Designing a nanobody against a DUF4258 domain-containing protein from Chloroflexota

Target sequence: MFIYDTQDLLESRQRLRVSVHALREAYKEGLRGRDIVYAIFKGRVIERYPDRDRVLILGPVAKSGLPLHVVCDYTNANEIVAVTVYVPDRSVWASDQVRRQH

Starting nanobody: QVQLVESGGGLVQAGGSLRLSCAASGSLELIIRMGWYRQAPGKQRELVAAIGHNGGLKYADSVKGRFTISRDNAKNTVYLQMNSLKPGDTAVYYCNLRRILGLRRINYWGQGTQVTVSS

Backbone model:
């Protein structure tokens, strides 16, 4: 299933769940589950993996503007799961949105 | 804790126009979309038009080219401009607001406004 943008993602399922792993990763950055939800809502889909029912979202932390990558899984028909979050590594990304080429 | 107040309904001759308004108040964070549904007697409620938080538009096939949805973000108000009205557009029109609250998608509905199109 193709997800074109965050509007499509947020409309695709009735529930949005944040996994325990994603919560633990967020805590390392001083963030909470609500920061993950905000980043999804304000973010953009920057990579799509329709064969694995996943998208990568780039979105901001509400108070700081810190860029977050959020991996969302929509394999389950009833829910979207934020499966992990991380701050983009600038040595790997030319910008927060574009992977560096080899 | 969202309230929706519709206005602008009424009786109109076929071929005429109406403009519906829906003012939203309350907890208006994380709105995914706002839109209009309608329900004619003996029929199920159907989507008429919606506008997403990214500005994306959706219309029912039966109203494309005749109806236009728009939003004033400063007033948290959506409008439905209804042109070239037909008797088949007769229905109660309901405003809908869909938001995220906690980890759930929640829908709010207005009380509805009657639109009647006479031949």
């Amino acid at each position: 299933m193709f997800i074109y943008d965050t509007q499509d993602l947020l409309e695709s399922r009735q529930r949005l769940r944040v996994s325990v792993h994603a919560l633990r990763e967020a805590y390392k950055e001083g963030l909470r589950g609500r920061d993950i939800v905000y980043a999804i809502f304000k973010g953009r889909v920057i990579e799509r993996y329709p064969d694995r029912d996943r998208v990568l979202i780039l979105g901001p932390v509400a108070k700081s503007g810190l860029p977050l990558h959020v991996v969302c899984d929509y394999t389950n028909a009833n829910e979207i799961v934020a499966v992990t979050v991380y701050v983009p590594d600038r040595s790997v990304w030319a910008s927060d949105q574009v992977r560096r080429q080899h | 804790q969202v309230q929706l107040v519709e206005s602008g309904g009424g009786l109109v001759q076929a071929g005429g126009s109406l403009r519906l308004s829906c003012a939203a108040s309350g907890s208006l964070e994380l709105i995914i979309r706002m839109g209009w549904y309608r329900q004619a007697p003996g029929k199920q409620r159907e989507l008429v038009a919606a506008i997403g938080h990214n500005g994306g538009l959706k219309y029912a096939d039966s109203v494309k080219g005749r109806f236009t949805i728009s939003r004033d973000n400063a007033k948290n108000t959506v409008y439905l401009q209804m042109n070239s009205l037909k008797p088949g557009d007769t229905a109660v029109y309901y405003c809908n607001l869909r938001r995220i609250l906690g980890l759930r998608r929640i829908n709010y509905w207005g009380q509805g406004t009657q639109v009647t199109v006479s031949s």

The site combines hydrophobic target residues, including Leu10 and Phe41, with polar Gln7, Glu11 and Gln14. At the start, the binder's CDR1 and CDR2 meet target Gln7 and Phe41, CDR3 runs alongside target Gln14 to Leu16, and binder Arg33, Arg98 and Arg105 form salt bridges with target Glu11.

All structures and binding changes here are computed, and none is confirmed by measurement. Numbering is sequential along each chain. Each variant mutates the current lead, initially the starting nanobody.

1. Binder Leu103 shares a backbone hydrogen bond with target Leu16, and Arg104 grazes target Gln14 and Arg15. Evaluate L103F+R104Y: better binder, worse binder, or equivalent? Prediction: Equivalent, so neither mutation is kept. Phe103 retains the bond and meets target Leu16, Val18 and Val37, while Tyr104 rests against target Arg15. The contacts do not explain why this brings no gain.

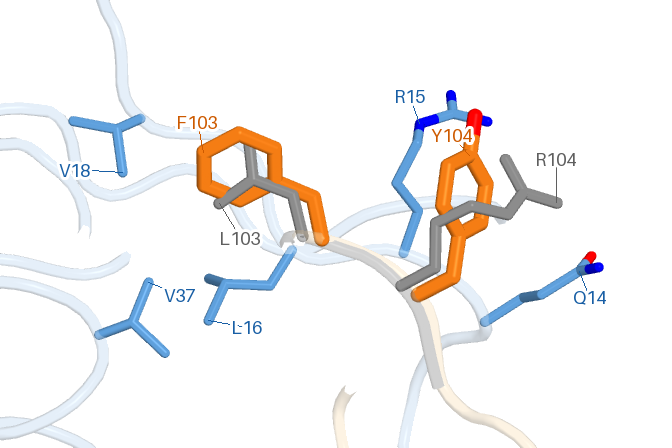
L103F+R104Y near target Arg15, Leu16, Val18 and Val37, with old side chains gray, new ones orange and target residues blue. Here and below, any dashes link polar atoms that lie close in one sampled model; the text goes by what most predictions agree on, which may be fewer bonds.

2. Binder Gly52, in CDR2, only brushes target Gln7. Does G52R make a better or a worse binder? Prediction: A far worse binder, and it is discarded. No reliable bound structure emerges, so crowding by the long arginine is only a guess at the cause.

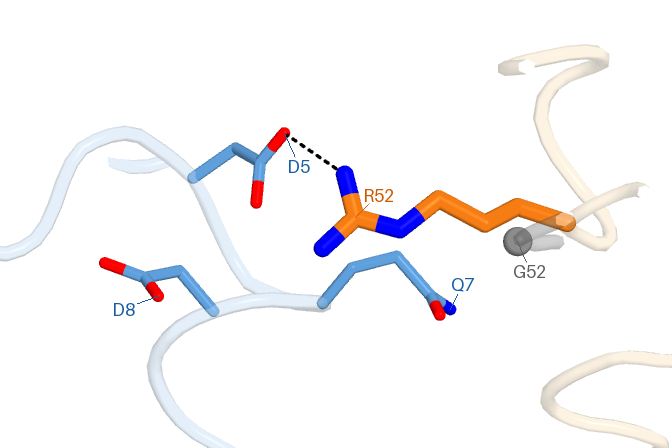
G52R near target Asp5, Gln7 and Asp8.

3. Binder Leu30, in CDR1, lies against target Phe41. Does L30M tend to improve or spoil binding? Prediction: It tends to improve it, and this variant becomes the current lead. Met30 touches target Val37 as well as Phe41. Its flexible, unbranched chain probably fits this hydrophobic helix face better.

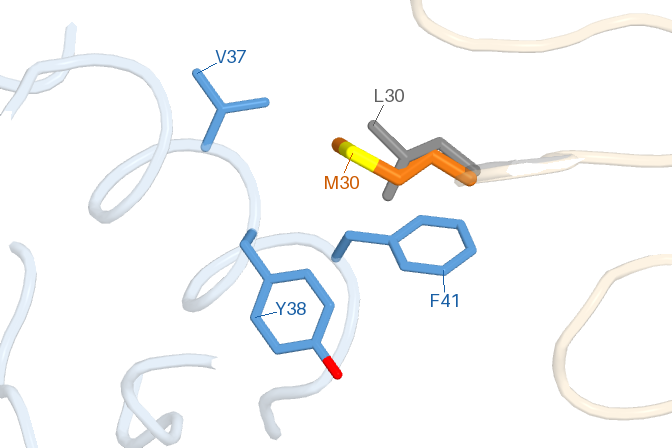
L30M beside target Val37, Tyr38 and Phe41.

4. Binder Asn54, in CDR2, makes glancing contact with target Asp5 and Gln7. Does N54Y make the binder stickier? Prediction: No, less sticky, so Asn54 stays. Tyr54 hydrogen-bonds to the backbone of target Lys42, which may not repay the cost of accommodating a bulky ring in this loop.

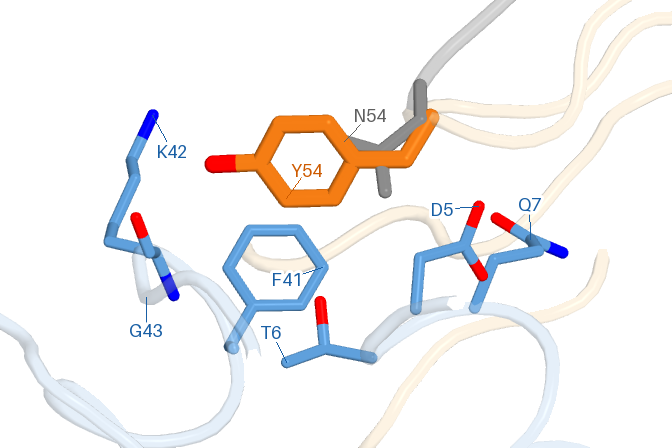
N54Y near target Asp5, Gln7, Phe41 and Lys42.

5. Binder Ile32, in CDR1, touches target Glu11 and bonds through its backbone to Gln7. Binder Arg105 forms a salt bridge with target Glu11 and hydrogen-bonds to Gln14 and the Arg13 backbone. Evaluate I32T+R105T: better, worse, or equivalent? Prediction: Worse, and the pair is dropped. Thr32 meets target Phe41 and Thr105 bonds to the target Gln14 backbone, but binder positions 98 and 105 lose their salt bridges. Lost charge pairing may contribute, though neither mutation can be blamed alone.

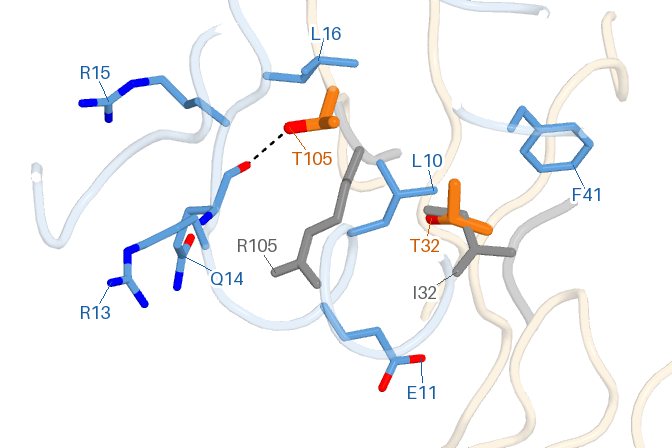
I32T+R105T with target Glu11, Arg13, Gln14 and Phe41.

6. Binder Arg105 still pairs with target Glu11 and bonds to Arg13 and Gln14. Does R105Y give a better or a worse binder? Prediction: A far better binder, now the current lead. Tyr105 lies against target Leu10, Gln14 and Leu16 and hydrogen-bonds to the Leu10 backbone. Covering this partly hydrophobic patch seems worth more than the salt bridge, although CDR2 contacts also shift around target Thr6 and Gln7.

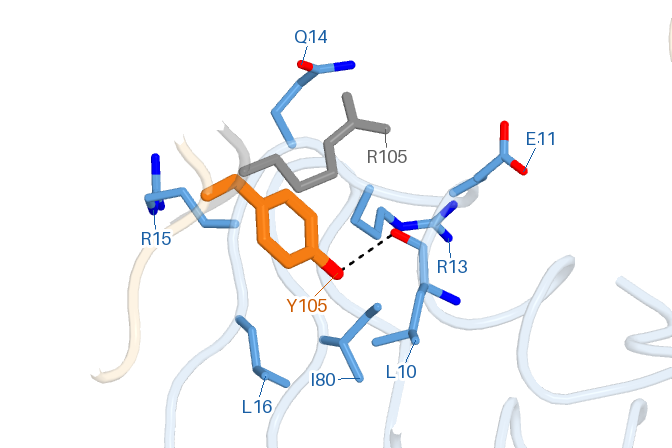
R105Y among target Leu10, Glu11, Gln14 and Leu16.

7. Binder Gly52 sits just within reach of target Gln7 and Glu11. Is G52S likely to improve or spoil binding? Prediction: It is likely to spoil it, so glycine stays. Ser52 presses against target Gln7, while binder His53 and Asn54 lose their hydrogen bonds to target Thr6. Even a small side chain appears to displace the loop.

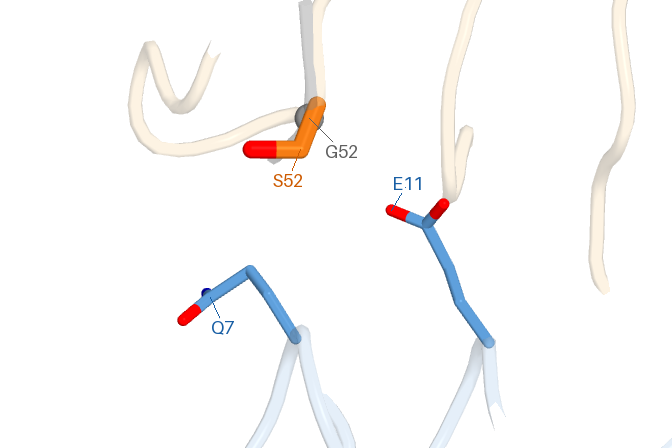
G52S beside target Gln7 and Glu11.

8. Binder Tyr105 covers target Leu10, Gln14 and Leu16. Does Y105H make the binder stickier? Prediction: No, less sticky, and the current lead stands. His105 hydrogen-bonds to the backbone of target Leu10, Arg13 and Gln14 but loses contact with Leu16. The smaller, more polar ring probably covers the hydrophobic surface less well.

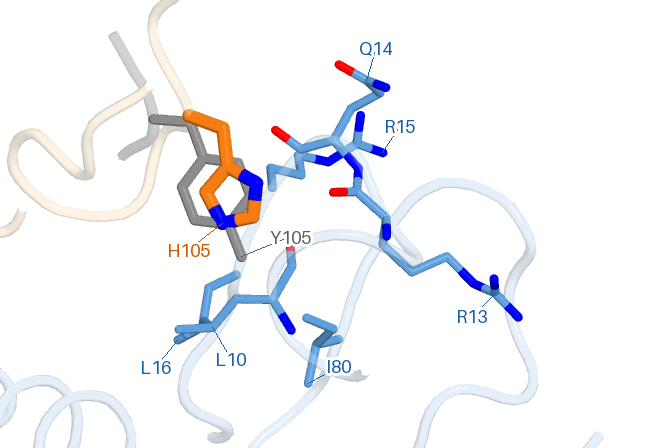
Y105H among target Leu10, Arg13, Gln14 and Leu16.

9. Binder Ile100, in CDR3, rests on target Val37. Evaluate I100Y: better, worse, or equivalent? Prediction: Far worse, so Ile100 stays. Tyr100 touches target Leu16, Val37 and Phe41 and bonds to the Leu16 backbone, while hydrogen bonds to target Thr6 and Gln7 are lost or rearranged. The large ring may force a poorer overall fit, but the contacts alone do not explain so large a loss.

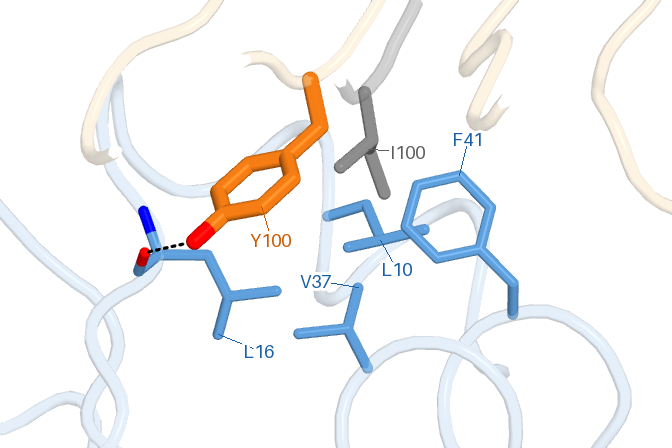
I100Y among target Leu10, Leu16, Val37 and Phe41.

10. Binder His53, in CDR2, touches target Thr6, Gln7 and Phe41, bonding to Thr6 and the Phe41 backbone. Binder Leu103 now contacts target Val18, Gly33 and Val37. Does H53Y+L103V make a better or a worse binder? Prediction: A better binder, and both mutations enter the current lead. Tyr53 keeps those bonds, adds others to target Gln7 and reaches Leu10, while Val103 has the same partners as before. This suggests that the larger ring helps, though its effect is not isolated.

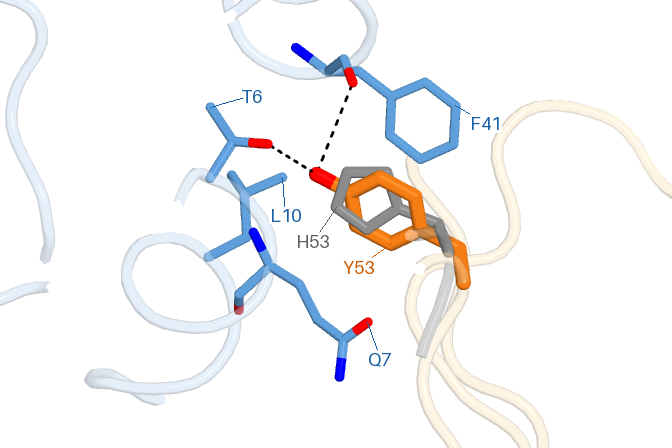
H53Y with target Thr6, Gln7, Leu10 and Phe41.

11. Binder Glu29, in CDR1, has no lasting contact with the target. Does E29D tend to improve or spoil binding? Prediction: It seems to do neither and is not kept. Asp29 also stays clear of the target and carries the same charge, which probably explains the result.

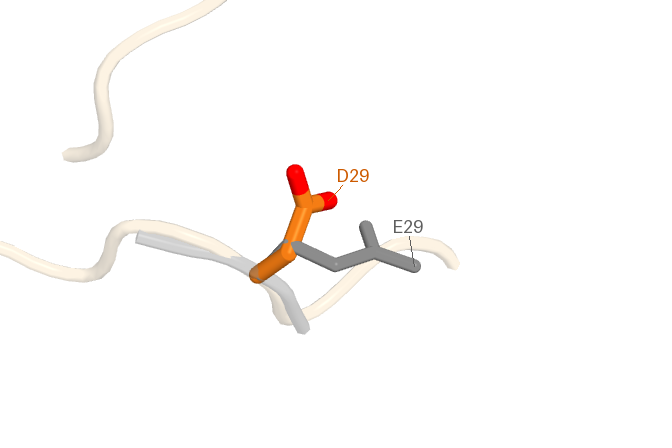
E29D, with no target residue close enough to draw.

12. Binder Tyr53 bonds to target Thr6, Gln7 and Phe41, and Ile100 touches target Val37 and Phe41. Does Y53F+I100L make the binder stickier? Prediction: No, about equally sticky, so the current lead stands. Phe53 lies against target Thr6, Gln7, Leu10 and Phe41, keeping only its backbone bond to Gln7, while Leu100 shifts to target Leu10. The ring at 53 may matter more than its hydroxyl, unless the mutations offset each other.

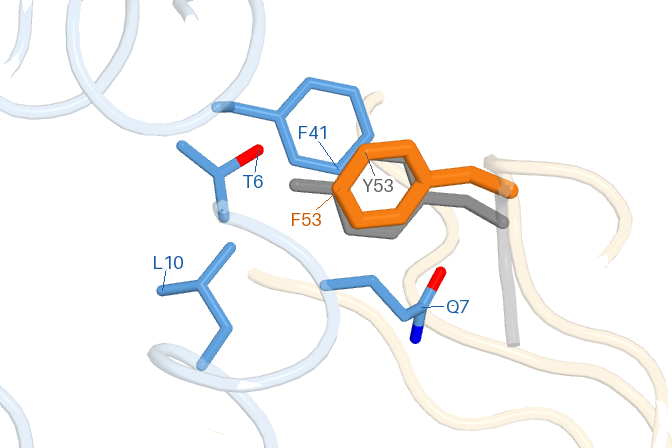
Y53F with target Thr6, Gln7, Leu10 and Phe41.

13. Binder Arg98, in CDR3, now hydrogen-bonds to target Gln14, and Tyr105 to the target Leu10 backbone. Evaluate R98I+Y105F: better, worse, or equivalent? Prediction: Worse, and both are dropped. Ile98 makes no consistent contact, while Phe105 preserves the ring contacts but lacks the hydroxyl for bonding. Either missing bond could account for the decline.

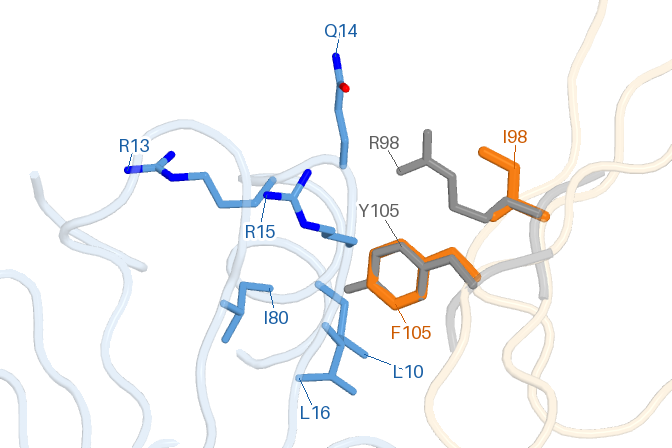
R98I+Y105F near target Leu10, Gln14, Arg15 and Leu16.

14. Binder Gly52 skims target Gln7 and Glu11, and Ile100 spans target Val37 and Phe41. Does G52V+I100T give a better or a worse binder? Prediction: A far worse binder, which is set aside. Val52 presses on target Gln7 and Glu11, binder Asn54 loses its backbone bond to target Gln7, and Thr100 retains only target Val37. Crowding at 52 would fit the earlier variants, but a smaller, polar residue at 100 may also hurt.

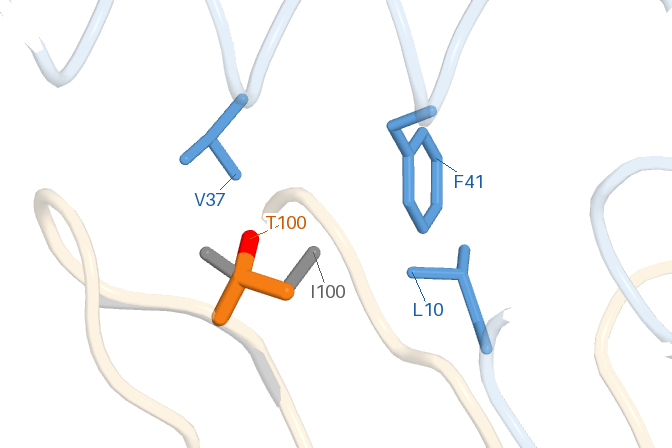
I100T near target Leu10, Val37 and Phe41.

15. Binder Tyr105 lies across target Leu10, Gln14, Arg15 and Leu16. Is Y105N likely to improve or spoil binding? Prediction: It is likely to spoil it severely, so tyrosine stays. Asn105 bonds to the backbone of target Leu10, Arg13 and Gln14 but nestles only against Gln14. As with histidine, added hydrogen bonds apparently cannot replace the surface that tyrosine covers.

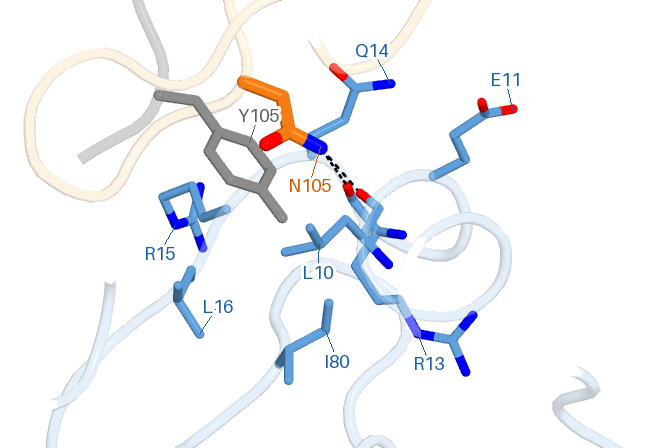
Y105N among target Leu10, Arg13, Gln14 and Leu16.

16. Binder Gly56, in CDR2, grazes target Gln7, and Ile100 contacts target Val37 and Phe41. Does G56N+I100M make the binder stickier? Prediction: No, less sticky, and neither is kept. Asn56 meets target Gln7, and Met100 trades target Phe41 for Leu10 and Leu16. Binder Arg98 loses its bond to target Gln14, and Val103 leaves target Val18 and Gly33. CDR3 may be seated less well, though either mutation could be responsible.

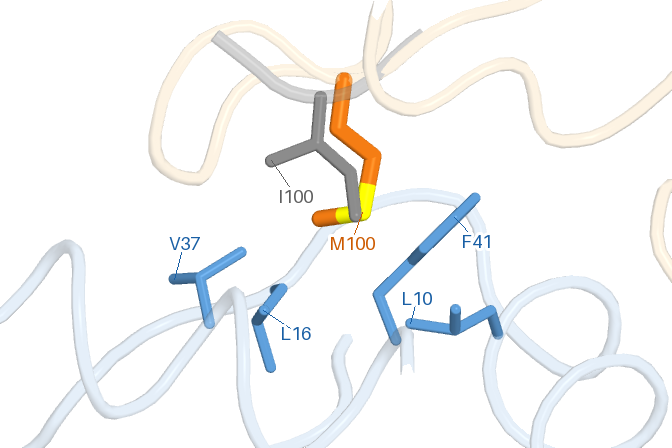
I100M among target Leu10, Leu16, Val37 and Phe41.

The best design overall is variant 10, which carries L30M+H53Y+L103V+R105Y. It has a confidently modelled interface and is predicted to bind far better than the start.

Final sequence: QVQLVESGGGLVQAGGSLRLSCAASGSLEMIIRMGWYRQAPGKQRELVAAIGYNGGLKYADSVKGRFTISRDNAKNTVYLQMNSLKPGDTAVYYCNLRRILGVRYINYWGQGTQVTVSS

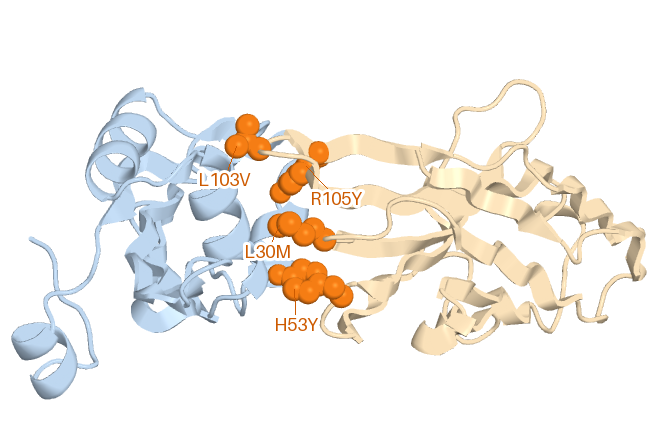
The final complex, with the target pale blue, the binder pale orange and the side chains of L30M+H53Y+L103V+R105Y as orange spheres.

Against this target, the predictions favor hydrophobic coverage supported by hydrogen bonds. The clearest preference is for tyrosine at binder position 105, covering target Leu10 and Gln14 to Leu16 while bonding to the backbone. They also favor methionine at 30 against target Val37, Tyr38 and Phe41 and, less certainly, a tyrosine or phenylalanine ring at 53. A medium-sized aliphatic residue suits position 100, while 103 appears to accept several hydrophobic side chains. Binder Arg33, Asn54 and Arg98 supply polar contacts to target Glu11, Gln7 and Gln14, respectively.

The predictions disfavor replacing binder Gly52, placing tyrosine at 54 or 100, and using smaller polar residues at 105, even when those changes add contacts.